# Substitutions at the interface of an antibody Fv and a bacterial RidA family protein

Target, a RidA family protein: MQSGAVYSDQAPAAVGPYSQARWAGDFLFVSGQIGLEPAKGQLVNGGVQFQAIQAMRNLAAILQAAGLGWTQVVKVTIFLANMVDFAVVNQAYASFFEEGAALPARVCVAVAGLPKGALVEIEAVACKG

Starting Fv: VH: QVQLQESGPGLVKPSETLSLTCTVSGFSVSKYNHHWVRQAPGKGLEWLGVIRVFGLADYNTPFTSRLTISVDTSKNQFSLKLSSVTAADTAVYYCARRGWNAKPHWGQGTLVTVSS VL: EIVLTQSPDFQSVTPKEKVTITCRASQSVRTYLHWYQQKPDQSPKLLIKHANELSSGIPSRFSGSGSGTDFTLTINSLEAEDAATYYCQQTSSLLRTFGQGTKLEIK

Structure prediction before any mutation:
Amino acid sequence: MQSGAVYSDQAPAAVGPYSQARWAGDFLFVSGQIGLEPAKGQLVNGGVQFQAIQAMRNLAAILQAAGLGWTQVVKVTIFLANMVDFAVVNQAYASFFEEGAALPARVCVAVAGLPKGALVEIEAVACKG
Amino acid sequence: QVQLQESGPGLVKPSETLSLTCTVSGFSVSKYNHHWVRQAPGKGLEWLGVIRVFGLADYNTPFTSRLTISVDTSKNQFSLKLSSVTAADTAVYYCARRGWNAKPHWGQGTLVTVSS
Amino acid sequence: EIVLTQSPDFQSVTPKEKVTITCRASQSVRTYLHWYQQKPDQSPKLLIKHANELSSGIPSRFSGSGSGTDFTLTINSLEAEDAATYYCQQTSSLLRTFGQGTKLEIK
Repeated sequence: MQSGAVYSDQAPAAVGPYSQARWAGDFLFVSGQIGLEPAKGQLVNGGVQFQAIQAMRNLAAILQAAGLGWTQVVKVTIFLANMVDFAVVNQAYASFFEEGAALPARVCVAVAGLPKGALVEIEAVACKG
Repeated sequence: QVQLQESGPGLVKPSETLSLTCTVSGFSVSKYNHHWVRQAPGKGLEWLGVIRVFGLADYNTPFTSRLTISVDTSKNQFSLKLSSVTAADTAVYYCARRGWNAKPHWGQGTLVTVSS
Repeated sequence: EIVLTQSPDFQSVTPKEKVTITCRASQSVRTYLHWYQQKPDQSPKLLIKHANELSSGIPSRFSGSGSGTDFTLTINSLEAEDAATYYCQQTSSLLRTFGQGTKLEIK
């Protein structure tokens, strides 16, 4: 089994006691991403649809640093500040998948709050298999 | 009948900006991802970037400083601007549609020559 | 960046023969490897998706195989209309890449 932290300078730096992602055997566990712009670490403007796209971009950057892409993602969890945003967040999410791809297992829930007042947070588990 | 058609000037001077438009029909430009791919004469295919729903684009690494992809939903079009071109940017430029729920479709391509 | 290397770069072929083209990835792309055919002055046409799935409308003489880093496109009983350049493409990573191409010509 391998363990090891993954780092990408194309995603927001970890500013606390966590890694952007961590290998456990063949599985990569990616920390939840909110819509932070990577260089400045501030939430993107424009509302939840733009935050969702940016969260997905941050996940993609971390996956790429591990040599993976969306085709290796097996589980996604979406945390919403408000369930009324489900449809628009789903549209943003779906734009990262291509025709014929094996889609990840997914759960989406509303929560009492997210870091930095974010409207959406997305985490992923991937498998290099 | 899904169609994509590239249009724009066939000749661009060095150091200027290459601008192309892809007009789509048979579907709404706002519902799919749209890609630009190019092919230099006698060479292989090179992916340039994608514009997603809500108008956000991602670019291939060599192009991040020079390339802008945008969408105009009112005209059912998306566009490419490549700044500071050189002869190395001479290519056939293709637009394409992709999505999780759609078969890929390509335009016919348009040749852009960069020359004085 | 995931580099795709095709072999051969060029092949002169006889109709009715079996033709094999390979694509090697610099790192695993699992099954997210696709094959395109491009005839002169035409846009690329998808032949095989996800390593081995024949795209609709493509003749059954085309087939694909492989996973991970090594992939093969096979044309059983080549026809004259198959003279074209063939490209592999990976979509395993966000940054899509193409192979350099394999040109087939009919003798």

The site combined helical residues, including F50, I53, R57, T71, Q72, S95 and F96, with a loop running from F97 to L103. Numbering is sequential along each chain. Binder residues are marked VH or VL, and all others belong to the target.

At the start, CDR-H2 lay against the helices, CDR-H3 paired with the loop backbone, and VL reached T71, Q72 and E98. All structures and binding effects described here came from computation rather than experiment.

## The VL edge and the acidic loop

The first mutant combined VH R98->T, VL R30->S and VL S92->Q, and predicted affinity rose. VH T98 gave up a salt bridge to E98, and VL S30 lost a hydrogen bond to the T71 backbone, only grazing Q72. The longer VL Q92 hydrogen-bonded to both T71 and Q72, where serine had reached only Q72, and VL H50 gained a bond to the E99 backbone. No single substitution could be credited, and all three were carried forward.

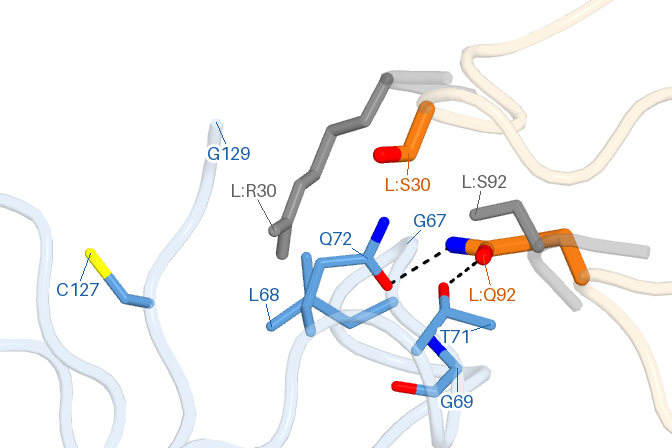
VL S92->Q and VL R30->S near target T71 and Q72, with old side chains gray, new ones orange and target residues blue. Throughout, dashed lines are the polar contacts of just the one model drawn; the text follows the consensus of the predictions, so the two can differ.

With VH D58->Y and VH G99->L, predicted affinity fell sharply. VH D58 had formed a salt bridge with R57, and VH G99 a backbone hydrogen bond with E99. The mutant could not be placed reliably, so lost charge pairing and crowding at the loop were only plausible causes.

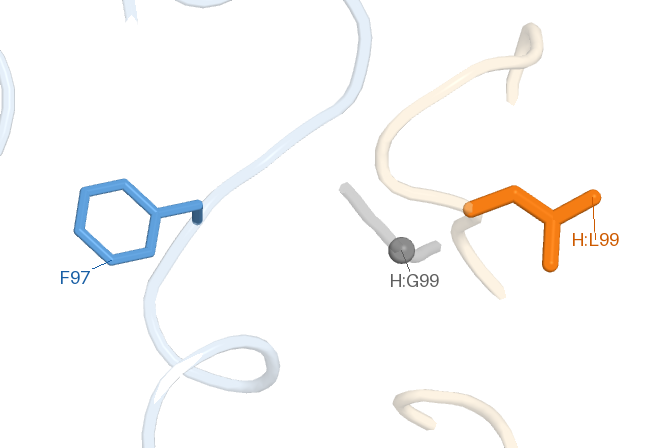
VH G99->L near target F97, laid onto the earlier design's pose.

VL S93->H left predicted affinity about level. Serine had no steady contact, whereas histidine lay against Q64 and hydrogen-bonded to it, and VL Q92 picked up G69. The extra contacts brought no clear benefit, and serine stayed.

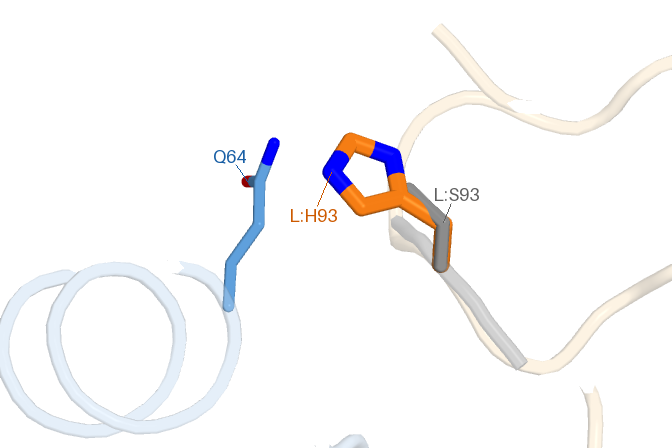
VL S93->H beside target Q64.

Pairing VH N33->K with VL Q92->I caused a large fall in predicted affinity. VH N33 had hydrogen-bonded to the S95 backbone, and VL Q92 to T71 and Q72. No trustworthy pose emerged, but isoleucine cannot make those side-chain bonds, and lysine may have been too long for the asparagine's place.

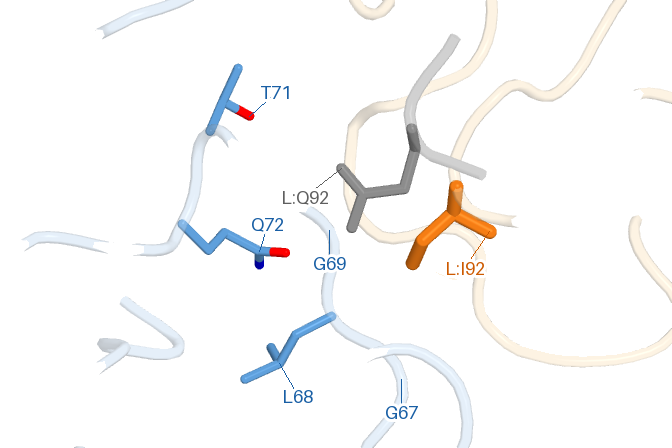
VL Q92->I near target G67, L68, G69, T71 and Q72.

## The VH loops on the helices and adjoining loop

VH L56->Y made little difference to predicted affinity. Leucine had rested on F50 and I53. Tyrosine kept I53 and traded F50 for packing and a hydrogen bond with R57, while the VH A57 backbone lost its own bond to that arginine. Gains and losses may have cancelled, and the substitution was not kept.

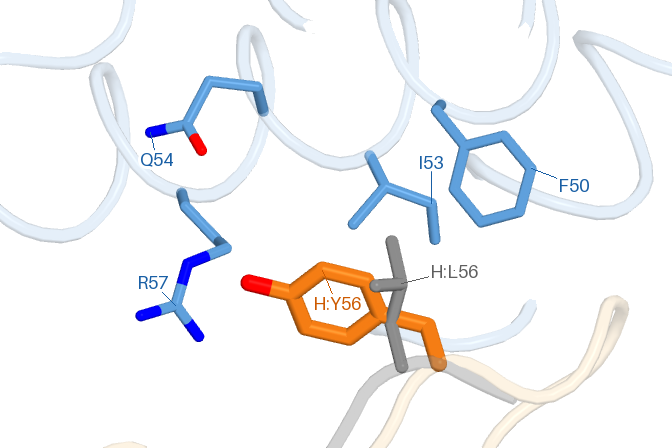
VH L56->Y among target F50, I53, Q54 and R57.

After VH R52->I and VH W100->I, predicted affinity held roughly steady. VH R52 had bonded to the S95 backbone and lain against S95 and F96, while its replacement touched I53 instead. VH I100 preserved tryptophan's contacts with A94, F97 and L103 and its backbone bond to F97, suggesting that an aliphatic side chain could serve this hydrophobic patch. VH A57 lost its bond to R57, and VL Y32 its contacts with A101 and A102. Neither substitution was retained.

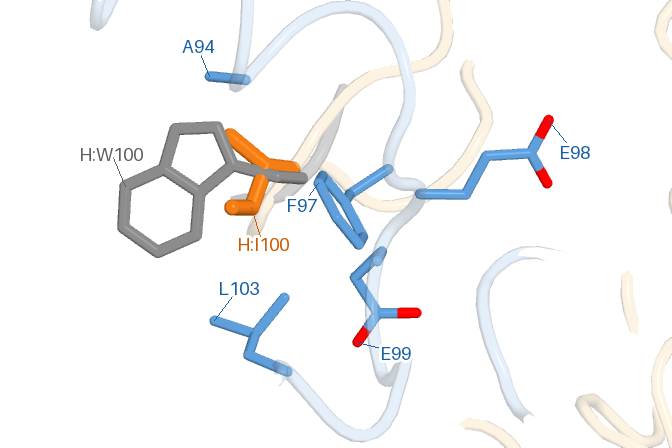
VH W100->I near target A94, F97 and L103.

VH N33->Y alone sent predicted affinity far down. No dependable pose was found, but the small amide had fitted against S95 and bonded to its backbone, and a bulky ring probably could not do the same.

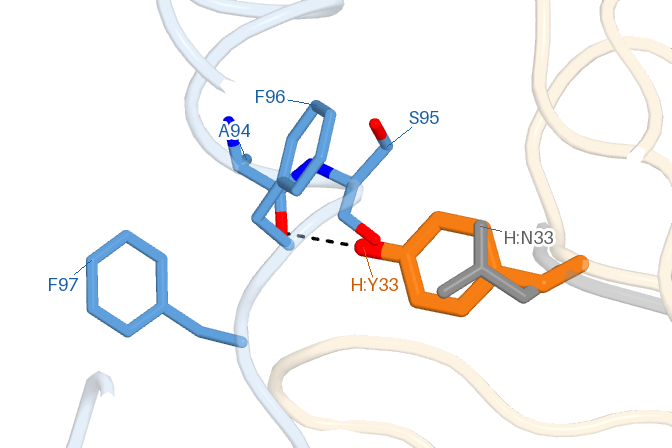
VH N33->Y beside target A94, S95, F96 and F97.

The triple mutant VH R52->N, VH F54->M and VL L94->T fell steeply in predicted affinity. Besides the arginine's hold on S95, it altered the ring that had nestled among Q49, V88, Q91 and A92, and the leucine that had covered A60 and F96. Reduced hydrophobic packing was a reasonable guess, though the complex was too uncertain to confirm it.

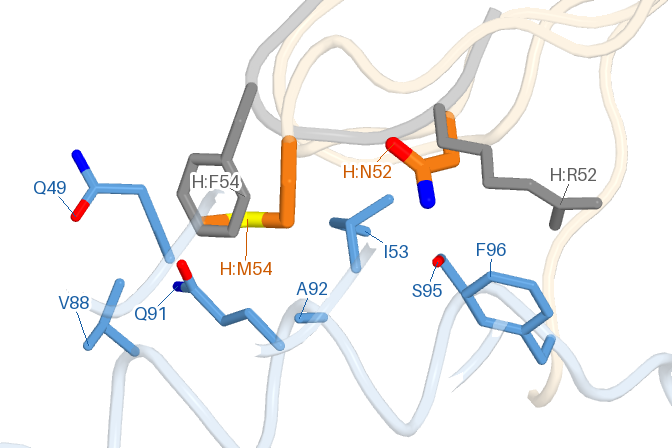
VH F54->M and VH R52->N near target Q49, V88, Q91, A92, S95 and F96, laid onto the earlier design's pose.

For VH L56->I with VH G99->P, predicted affinity fell. Isoleucine still touched F50 and I53, and proline kept the backbone bond to E99. However, the neighboring VH W100 lost its A94 contact and its backbone bond to F97, and now touched E98, while VL K49 met E99. Proline's rigid ring may have distorted CDR-H3.

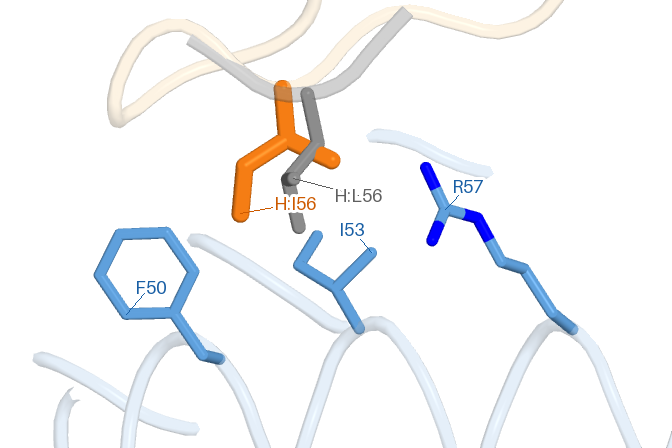
VH L56->I near target F50, I53 and R57.

Combining VH R52->F and VH W100->H lowered predicted affinity greatly, leaving no credible pose. Phenylalanine lacks arginine's donor for the S95 backbone, but so did the isoleucine tolerated earlier. Ring shape at VH 52, or a more polar histidine against A94, F97 and L103, therefore seemed likelier explanations.

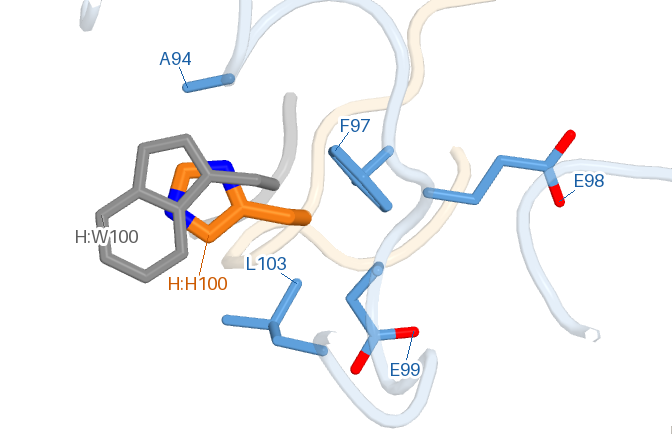
VH W100->H near target A94, F97 and L103.

VH A57->Q together with VH N101->H produced a steep fall in predicted affinity. VH Q57 kept the backbone bond to R57, and VH H101 only brushed E99, as asparagine had. The contacts did not explain this result.

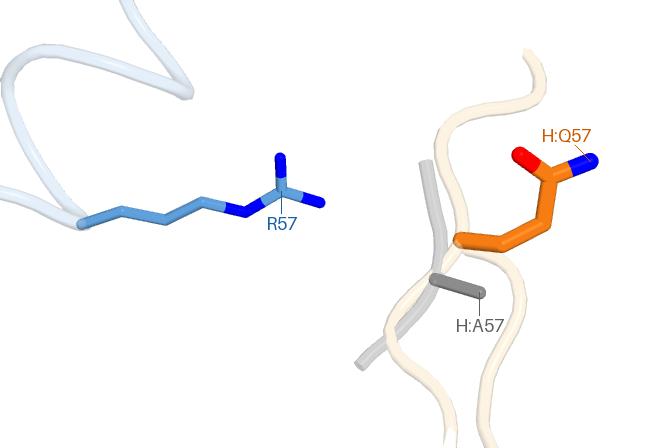
VH A57->Q beside target R57.

On its own, VH L56->I raised predicted affinity and became part of the best design so far. Its partners remained F50 and I53, so the beta-branched shape may simply have fitted them better. Elsewhere, VL S30 gained a hydrogen bond to Q72, and VL Q92 a contact with G69. This result pointed to proline as the liability in the earlier pairing.

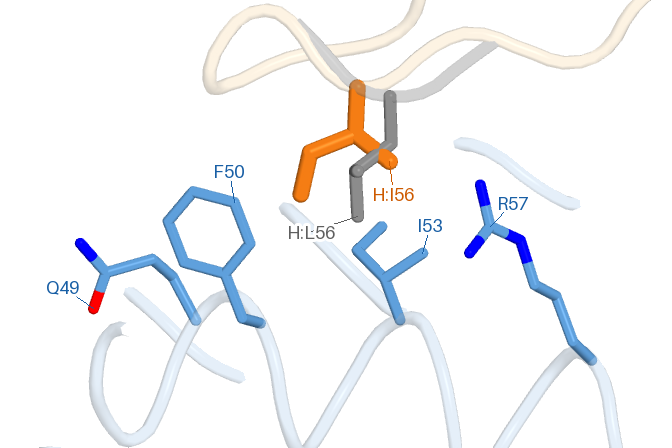
VH L56->I among target Q49, F50, I53 and R57.

## CDR-H2 and the VL loops

A mutant carrying VH I56->W, VL Q27->H and VL S93->I roughly matched the best design so far in predicted affinity. Tryptophan added Q54 and R57 to the F50 and I53 contacts, and VH F54 reached F50, but VH A57 lost its bond to R57 and VL Q92 left G69. VL H27 lost a faint contact with Q64, which VL I93 only skimmed, like serine before it. None of the three was kept.

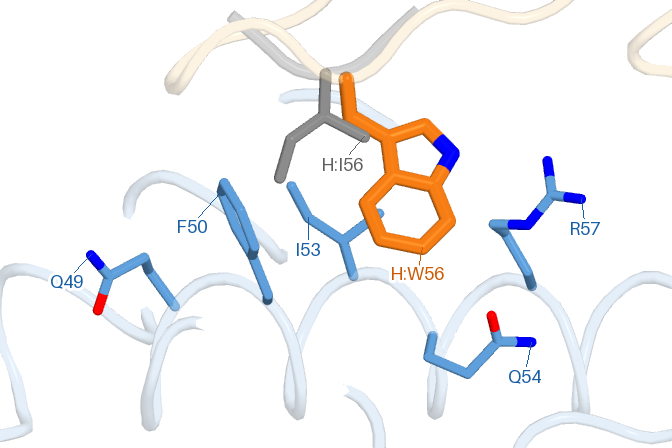
VH I56->W among target F50, I53, Q54 and R57.

With VL Y32->S and VL E53->Q, predicted affinity rose, and both were carried forward. Serine replaced tyrosine's packing against T71 and A101 with a hydrogen bond to T71. VL Q53 bonded to the G100 backbone, where glutamate had made no lasting contact. VL K49 settled against E99 and VL H50 bonded to the A101 backbone, although VL Q92 lost its T71 bond and VL S30 exchanged its Q72 bond for packing. Less bulk and less negative charge may both have helped VL approach the acidic loop.

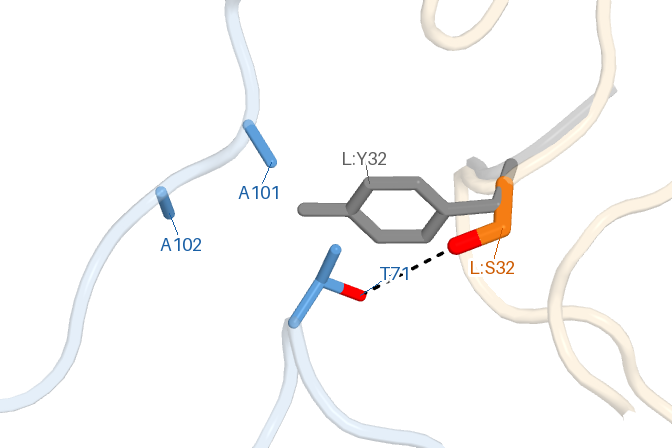
VL Y32->S near target T71, A101 and A102.

VH R52->G plus VL S30->L brought predicted affinity down. Glycine abandoned the S95 and F96 contacts, and leucine touched L68 rather than Q72. VH S30, VH V53 and VH F54 gained contacts with Q91, S95 and F50, respectively. Against that, VH N33 lost its S95 packing, VH A57 its R57 bond and VL S32 its T71 bond. An empty space at VH 52 may have mattered, but the two effects could not be separated.

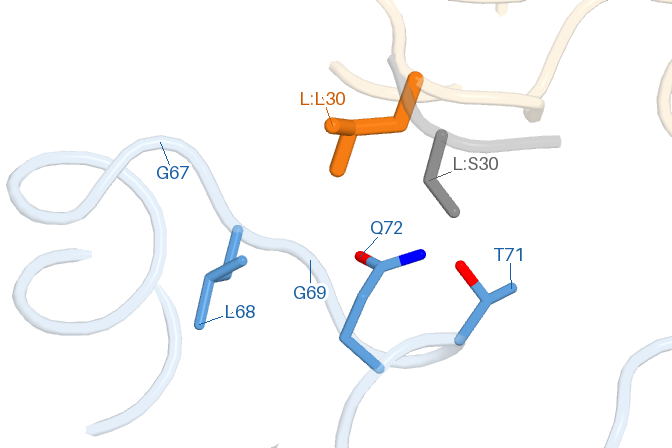
VL S30->L near target L68, T71 and Q72.

## The whole interface

The best design overall carried VH L56->I and VH R98->T with VL R30->S, VL Y32->S, VL E53->Q and VL S92->Q. Its predicted affinity was far above that of the start, and its interface was modelled with confidence.

Final Fv: VH: QVQLQESGPGLVKPSETLSLTCTVSGFSVSKYNHHWVRQAPGKGLEWLGVIRVFGIADYNTPFTSRLTISVDTSKNQFSLKLSSVTAADTAVYYCARTGWNAKPHWGQGTLVTVSS VL: EIVLTQSPDFQSVTPKEKVTITCRASQSVSTSLHWYQQKPDQSPKLLIKHANQLSSGIPSRFSGSGSGTDFTLTINSLEAEDAATYYCQQTQSLLRTFGQGTKLEIK

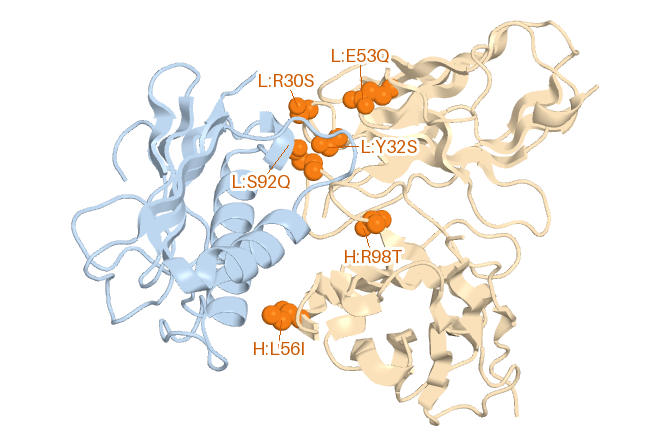
The final complex, with the target pale blue, the binder pale orange and side chains that differ from the start as orange spheres.

On the helices, the predictions favored a small amide at VH 33 for the S95 backbone and isoleucine at VH 56 for F50 and I53. The favored designs also kept VH F54 and VL L94 for hydrophobic packing, VH D58 opposite R57 and VL R96 opposite E98, though none was tested alone. Arginine at VH 52 with tryptophan at VH 100 did about as well as isoleucine at both.

Along the acidic loop and around T71 and Q72, the predictions favored flexible glycine at VH 99 and neutral polar side chains: threonine at VH 98, serine at VL 30 and 32, and glutamine at VL 53 and 92. They argued against bulk at VH 33 and proline at VH 99 and, less directly, against glycine at VH 52 or a polar ring at VH 100. Larger side chains at VH 56 or VL 93 offered no predicted advantage, even when they touched more of the target.